# A nanobody interface with an Acinetobacter HicA toxin

## The starting interface

The starting design is a 126-residue nanobody, modelled against a HicA family toxin from a type II toxin-antitoxin system of Acinetobacter.

Starting nanobody: QVQLQESGGGLVQAGGSLRLSCAASGRITDFDQVGWYRQAPGKEREFVATITSEGLTAYADSVKGRFTISRDNAKNTVYLQMNSLKPEDTAVYYCAAVKWIYRGSSGHPTGSRRYWGQGTQVTVSS

Target toxin: MYYSKDKDINAYVKRLLKHKSFRIISGKKHDQLCIFEQRKLAIPSTPSKQRSYIEFKNTVKRILRELGVSNYEAIL

Here is the predicted structure of the unmutated complex.
């Protein structure tokens, strides 16, 4: 299953989806990552920047921190 | 079908504590998340805390450090320990359970269904 043409983003999303904290919301232009049923984050489908993976991962980490998630380091 | 029963609400003075319970009629581990929402008069229902079937927890910013969600699978119950209560915590507290929906052969959830309890009143006096 592909959520992004960026291979690192795609692999990261697949890893997150092994946890019950995450699911996909299908969209017309972009799929969204739903986090704890509380936050939604667009998944870059065709990112043009080399650091898009790092930015996406840092955004996920920030959301988990804002939600006070216990042991969120184990999810990453 | 699925029934969720809240208990433990009441009147408490500011700075006090209460523990809410949510008992499920089915197995609590059949849900992907179970959590708490609250609704104060004149406001929209808002997220408070949730716990996943794996035991991971998440909280609204307004309750972090004061509230703790936990689960006892043997008793089929989810708890919300509320400490350092403030008047702004006054609300009806609802238990909510989430079950993921799988469609086709994707191997991951594509939707969710939410079940609500009837609510329990928490009133914090100053």
């Amino acid at each position: 299953m592909y959520y992004s043409k960026d291979k690192d983003i795609n692999a990261y999303v697949k890893r997150l989806l092994k946890h019950k904290s995450f699911r996909i919301i299908s969209g017309k232009k972009h799929d969204q990552l739903c986090i704890f049923e509380q936050r939604k984050l667009a998944i870059p489908s065709t990112p043009s920047k080399q650091r898009s993976y790092i930015e996406f991962k840092n955004t996920v980490k920030r959301i988990l921190r804002e939600l006070g998630v216990s042991n969120y380091e184990a999810i990453l | 079908q699925v029934q969720l029963q809240e208990s433990g609400g009441g009147l408490v003075q500011a700075g006090g504590s209460l523990r809410l319970s949510c008992a499920a009629s089915g197995r609590i581990t059949d849900f992907d998340q179970v959590g708490w929402y609250r609704q104060a008069p004149g406001k929209e229902r808002e997220f408070v805390a949730t716990i996943t079937s794996e035991g991971l927890t998440a909280y609204a910013d307004s309750v972090k450090g004061r509230f703790t969600i936990s689960r006892d699978n043997a008793k089929n119950t989810v708890y919300l320990q509320m400490n350092s209560l403030k008047p702004e915590d006054t609300a009806v507290y609802y238990c909510a359970a989430v079950k993921w929906i799988y469609r086709g052969s994707s191997g991951h959830p594509t939707g969710s269904r939410r079940y609500w309890g009837q609510g329990t009143q928490v009133t914090v006096s100053s």

Numbering runs sequentially along each chain and follows no antibody scheme. All structures and outcomes are computed, and none has been checked by experiment.

The binder's CDR1 and CDR2 loops gather around target Lys20 and Phe36, and the end of CDR2 forms backbone hydrogen bonds with target Leu67 and Ser70. CDR3 covers the target strand from Phe22 to Ile24 and reaches Glu37, while framework residues Tyr37 and Phe47 meet target Gln38. Each round applies one or more swaps to the current lead, the best binder up to that point.

## The Lys20 to Ile24 segment and the Phe36 loop

Round 1 introduces Gln33Glu/Arg114Tyr, and the variant is predicted to bind worse than the starting design. In CDR1, Glu33 still rests on target Phe36 but loses the glutamine's hydrogen bond to the target Lys20 backbone, plausibly because a carboxylate cannot donate one. Binder Thr52 and Glu54 also lose hold of that lysine. In CDR3, Tyr114 hydrogen-bonds to target Glu37, which the arginine only grazed, but the pair is still a net loss and is dropped.

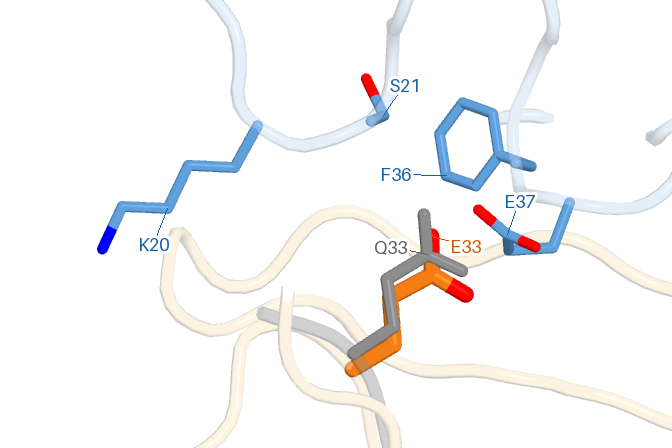
Gln33Glu, with the old side chain in gray, the new one in orange, and target Lys20, Ser21, Phe36 and Glu37 in blue. In every panel, a dashed line is a polar contact in that particular model; the text counts only contacts that most of the models share.

Round 2 tests Val98Ile, which leaves predicted binding about the same. Either side chain at this CDR3 position lies against target Glu37, and the extra carbon finds no new partner. The starting design remains the current lead.

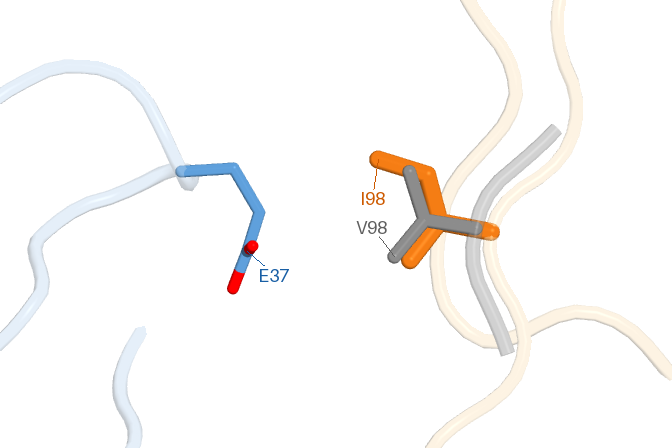
Val98Ile beside target Glu37.

In round 3, Ser112Asn/Arg114Asn makes little difference to the calculation and is not kept. Ser112 in CDR3 hydrogen-bonds to target Arg23 and Glu37, whereas asparagine keeps the bond to Glu37 and simply leans on Arg23. Asn114 has no stable contact, but the arginine it replaces had little to lose.

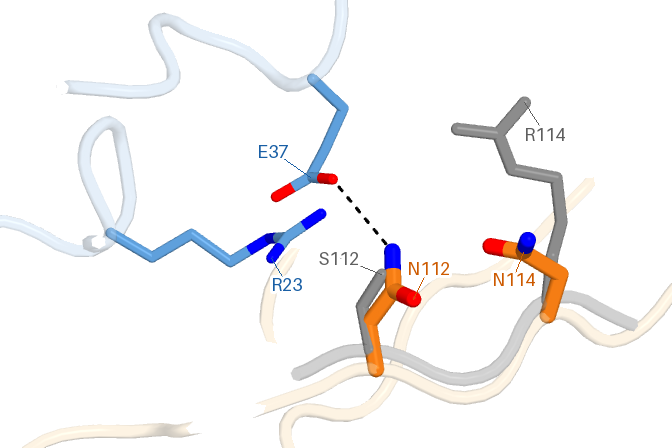
Ser112Asn/Arg114Asn with target Arg23 and Glu37.

Round 4 brings Ala58Val/Pro109Gly, and the modelled interface deteriorates sharply. In the current lead, Ala58 of CDR2 sits against target Phe36 and Pro109 of CDR3 against target Arg23. The variant cannot be placed reliably, so its contacts are unknown. A branched valine may crowd the interface and glycine may loosen the loop, but the effects cannot be separated, and both swaps are discarded.

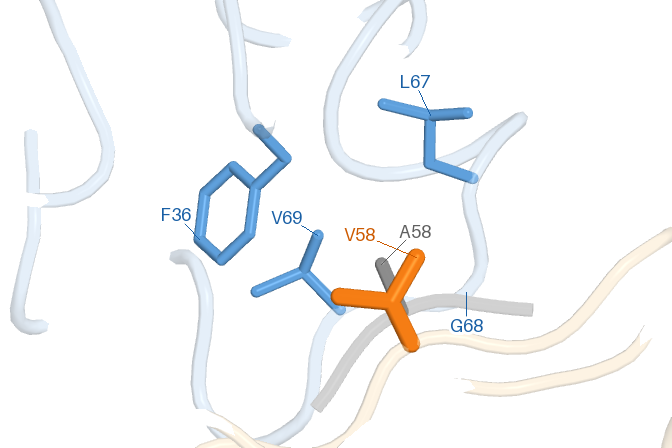
Ala58Val with target Phe36, Leu67, Gly68 and Val69.

Round 5 makes the CDR3 swaps Trp100Tyr/Thr110Ile, and predicted binding is stronger. Tyr100 preserves the tryptophan's packing with target Lys20, Phe22 and Arg23 and adds a hydrogen bond to the Lys20 backbone. Ile110, like the threonine, only brushes target Arg23 and Ile24. Nearby, binder Pro109 gains a backbone hydrogen bond with target Ile24, and binder Arg114 a salt bridge with target Glu37. The smaller ring may let the loop settle, although neither swap is tested alone. This variant becomes the current lead.

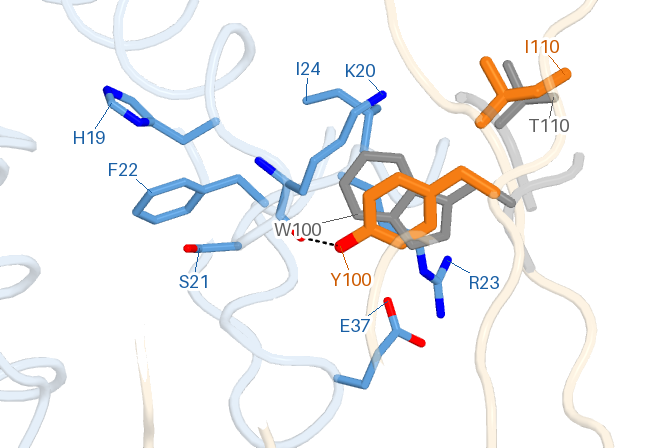
Trp100Tyr/Thr110Ile with target His19 through Ile24 and Glu37.

Round 6 tries Arg103Leu/Ser112Arg, which performs much like the current lead in silico. In CDR3, Leu103 gives up a marginal contact with target Met1. Arg112 replaces the serine's hydrogen bond to target Glu37 with a salt bridge, but it approaches the like charge of target Arg23, and binder Arg114 loses its own bridge to Glu37. Gains and losses may cancel, and neither swap is retained.

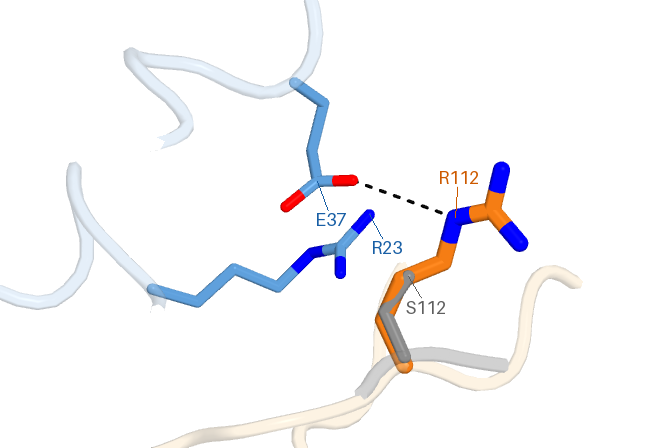
Ser112Arg near target Arg23 and Glu37.

In round 7, the CDR1 pair Asp32Glu/Gln33Tyr is disfavored by the calculation and set aside. Glu32 maintains the salt bridge to target Lys20. Tyr33 hydrogen-bonds to the backbone of target Ser21 and Phe36 instead of Lys20, while binder Thr50 loses contact with Phe36, and binder Thr52 and Glu54 no longer pack against Lys20. The bulky ring may disturb its neighbors, echoing the losses seen when Gln33 is replaced in round 1.

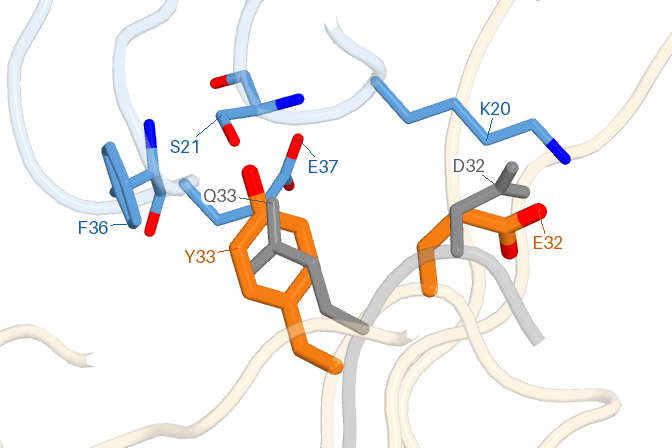
Asp32Glu/Gln33Tyr with target Lys20, Ser21, Phe36 and Glu37.

Round 8 combines Glu54Asp/Val98Thr, with no clear change in predicted binding. The shorter Asp54 in CDR2 keeps its packing and hydrogen bond with target Lys20 but no longer reaches His19, and Thr98 meets target Glu37 as the similarly shaped valine does. Binder Tyr100 loses target Phe22 and the Arg114 salt bridge disappears, apparently at little cost. The current lead stands.

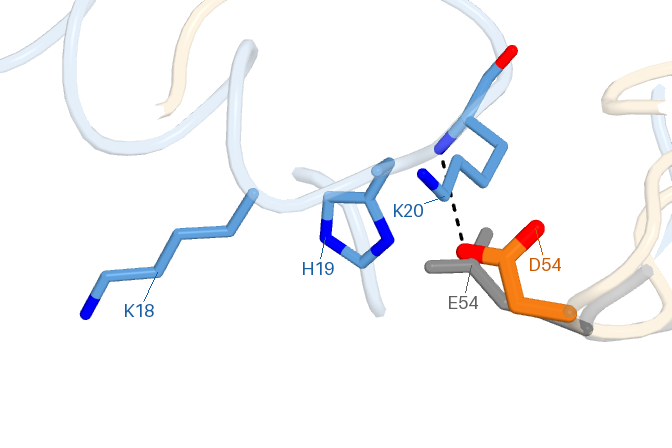
Glu54Asp beside target Lys18, His19 and Lys20.

Round 9 applies Tyr100Phe, which outperforms the current lead in silico and is carried forward. The ring still lies against target Lys20, Phe22 and Arg23, but its hydrogen bond is gone, as are the bonds from the binder Thr57 backbone to target Ser70. The contacts do not explain the gain. One possibility is that burying the hydroxyl costs more in lost hydration than its bond returns.

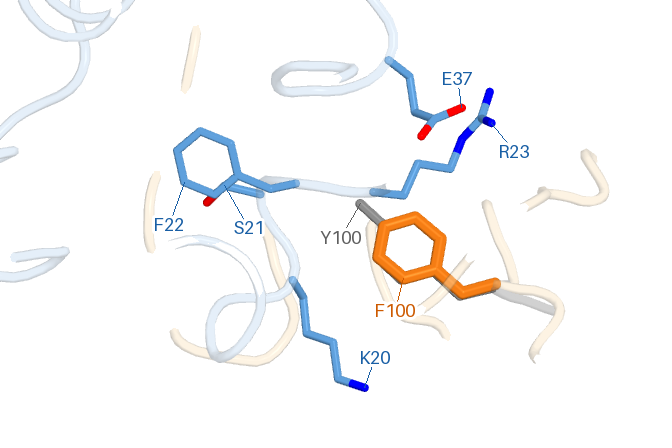
Tyr100Phe with target Lys20 through Arg23 and Glu37.

Round 10 takes Asp32Glu alone, and the modelled interface is about as good as before. The longer side chain still touches target Lys20 but here forms no salt bridge, suggesting that this charge pair contributes little. Asp32 stays.

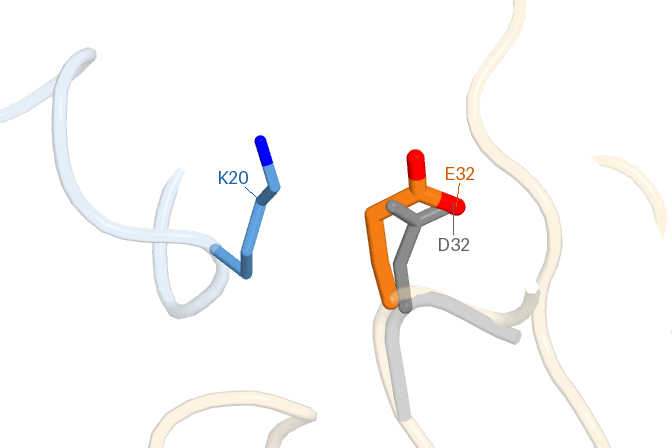
Asp32Glu next to target Lys20.

With Glu54Tyr in round 11, predicted binding is weaker. Glutamate lies along target His19 and Lys20 and hydrogen-bonds to the Lys20 backbone, whereas tyrosine makes only glancing contact with target Lys18 and Lys20. Given the tolerance for aspartate in round 8, this site seems to suit an acidic side chain that preserves the bond. Glu54 is retained.

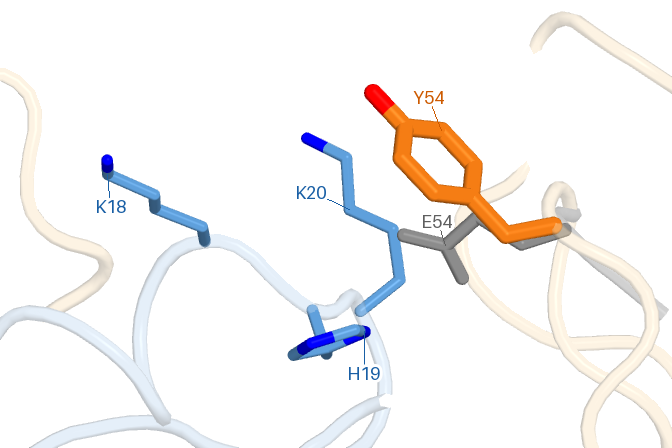
Glu54Tyr with target Lys18, His19 and Lys20.

## The CDR2 face and its surroundings

Round 12 introduces Thr50Phe, which is strongly disfavored by the calculation and discarded. The new CDR2 ring touches target Phe36, as threonine does, and extends to Gln38. However, binder Gln33 stops packing against target Phe36 and shifts its hydrogen bond from the backbone of Lys20 to that of Phe36, while binder Asp32 loses its packing with Lys20. Despite added contacts at binder Leu56 and Thr57, the bulk appears to upset the fit of CDR1.

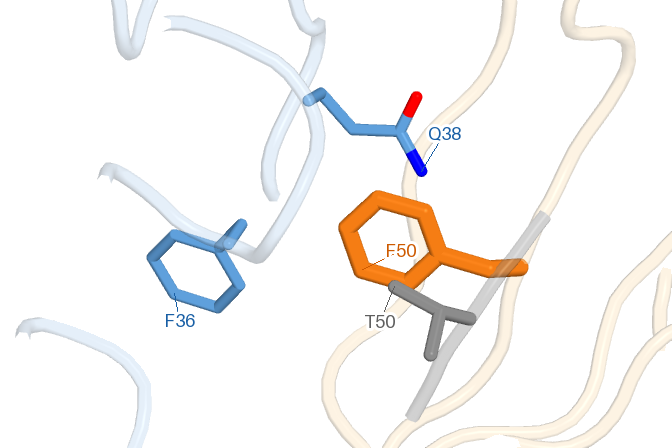
Thr50Phe with target Phe36 and Gln38.

In round 13, Ala58Trp is predicted to bind far worse. The alanine methyl group sits directly against target Phe36, and with tryptophan no dependable binding geometry emerges. Lack of room is the likely cause, which would also fit the valine variant of round 4. Ala58 remains.

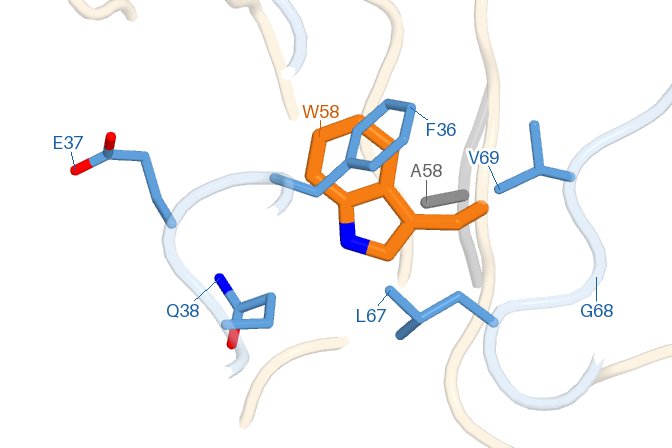
Ala58Trp laid onto the earlier design's pose, with target Phe36 through Gln38 and Leu67 through Val69.

Round 14 tests Leu56Phe/Tyr59Arg in CDR2, and the modelled interface improves. Where Leu56 touches only target Ile75, phenylalanine also reaches His19, Asn71 and Ala74. Arg59 keeps the backbone pairing with target Leu67 and hydrogen-bonds to the target Glu66 backbone, taking over from binder Lys64. The binder Thr57 backbone also regains its bonds to target Ser70. Broader packing and these polar contacts may both help, and the swaps enter the current lead together.

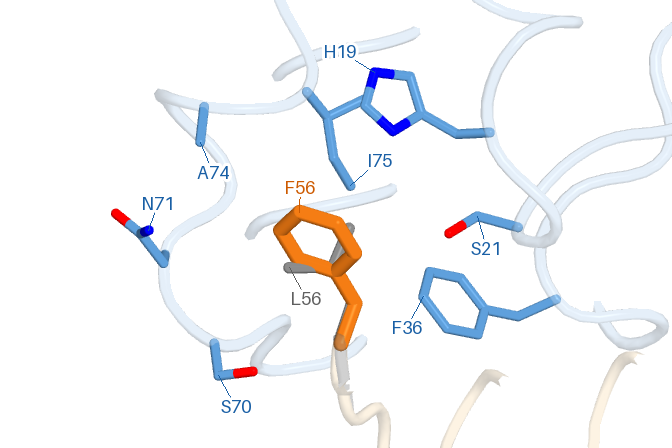
Leu56Phe among target His19, Phe36, Asn71, Ala74 and Ile75.

Round 15 tries Ser112Lys in CDR3, which the calculation neither favors nor disfavors. Like arginine earlier, lysine trades the serine's hydrogen bonds for a salt bridge to target Glu37 while placing positive charge beside target Arg23. Repulsion probably offsets attraction, and binder Val98 also loses contact with Glu37. Ser112 is kept.

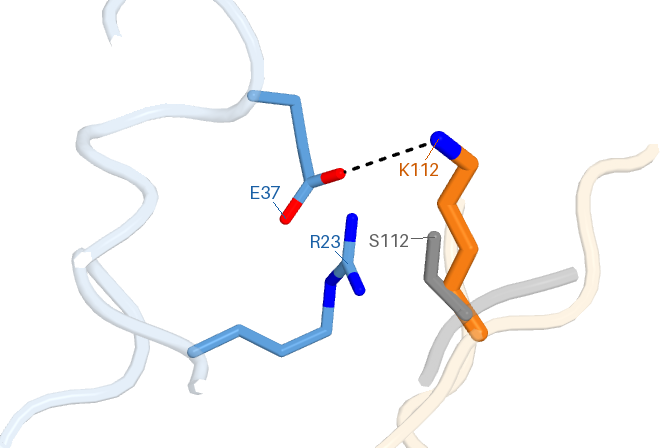
Ser112Lys with target Arg23 and Glu37.

In round 16, Asp32Ser/Thr57Asp leaves predicted binding essentially level and is not adopted. Ser32 touches target Lys20 without the salt bridge. Asp57 in CDR2 keeps a hydrogen bond to target Ser70 but loses those made by the threonine backbone, and binder Arg59 switches from the backbone of target Glu66 to that of Gly68. This edge seems to accept several polar arrangements.

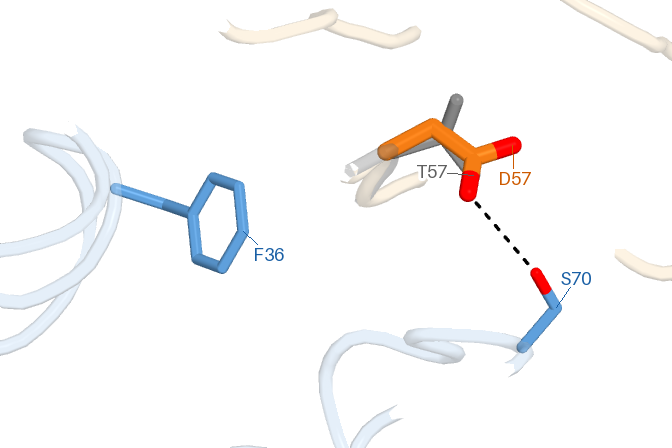
Thr57Asp with target Phe36 and Ser70.

Round 17 pairs Asp32Ser/Phe56Asn, and the variant roughly matches the current lead in silico without replacing it. Ser32 again lacks the salt bridge to target Lys20, and Asn56 touches only target Ile75. The contacts do not explain why so little changes, and the result cautions against crediting the gain in round 14 to Phe56 alone.

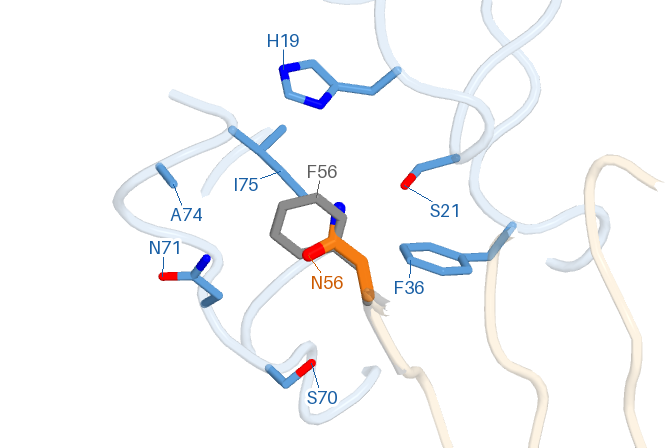
Phe56Asn among target His19, Phe36, Asn71, Ala74 and Ile75.

## The whole interface

The best design is that of round 14, carrying Leu56Phe/Tyr59Arg/Trp100Phe/Thr110Ile relative to the start. It is predicted to bind far better than the starting nanobody, and its interface is modelled with confidence.

Final nanobody: QVQLQESGGGLVQAGGSLRLSCAASGRITDFDQVGWYRQAPGKEREFVATITSEGFTARADSVKGRFTISRDNAKNTVYLQMNSLKPEDTAVYYCAAVKFIYRGSSGHPIGSRRYWGQGTQVTVSS

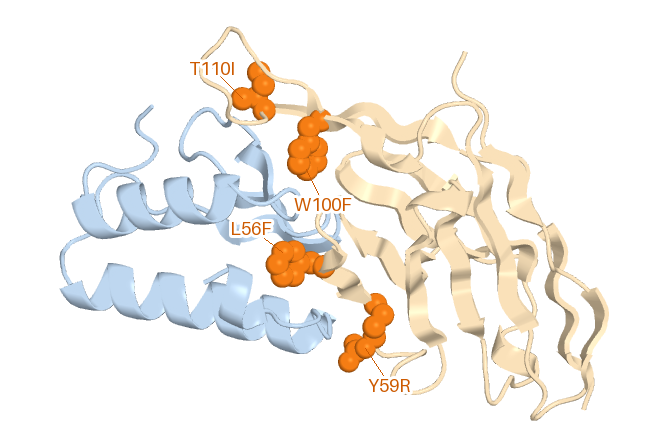
The final complex, with the target in pale blue, the binder in pale orange and the side chains that differ from the start as orange spheres.

The predictions favor a binder that fits closely around target Lys20 and Phe36. At binder position 100, an aromatic ring covers target Lys20, Phe22 and Arg23, with phenylalanine preferred to tyrosine. Binder Gln33 and an acidic residue at 54 supply hydrogen bonds to the Lys20 backbone, while the small Thr50 and Ala58 leave room for Phe36. Binder Phe56 and Arg59 are favored as a pair, beside backbone bonds to target Leu67 and Ser70, although the ring at 56 may be dispensable.

Binder positions 32, 98 and 112 appear tolerant, and salt bridges to target Lys20 or Glu37 bring no evident computed advantage. The predictions argue chiefly against bulk at binder positions 50 and 58, and against swaps at 33 or 54 that give up the hold on the target Lys20 backbone.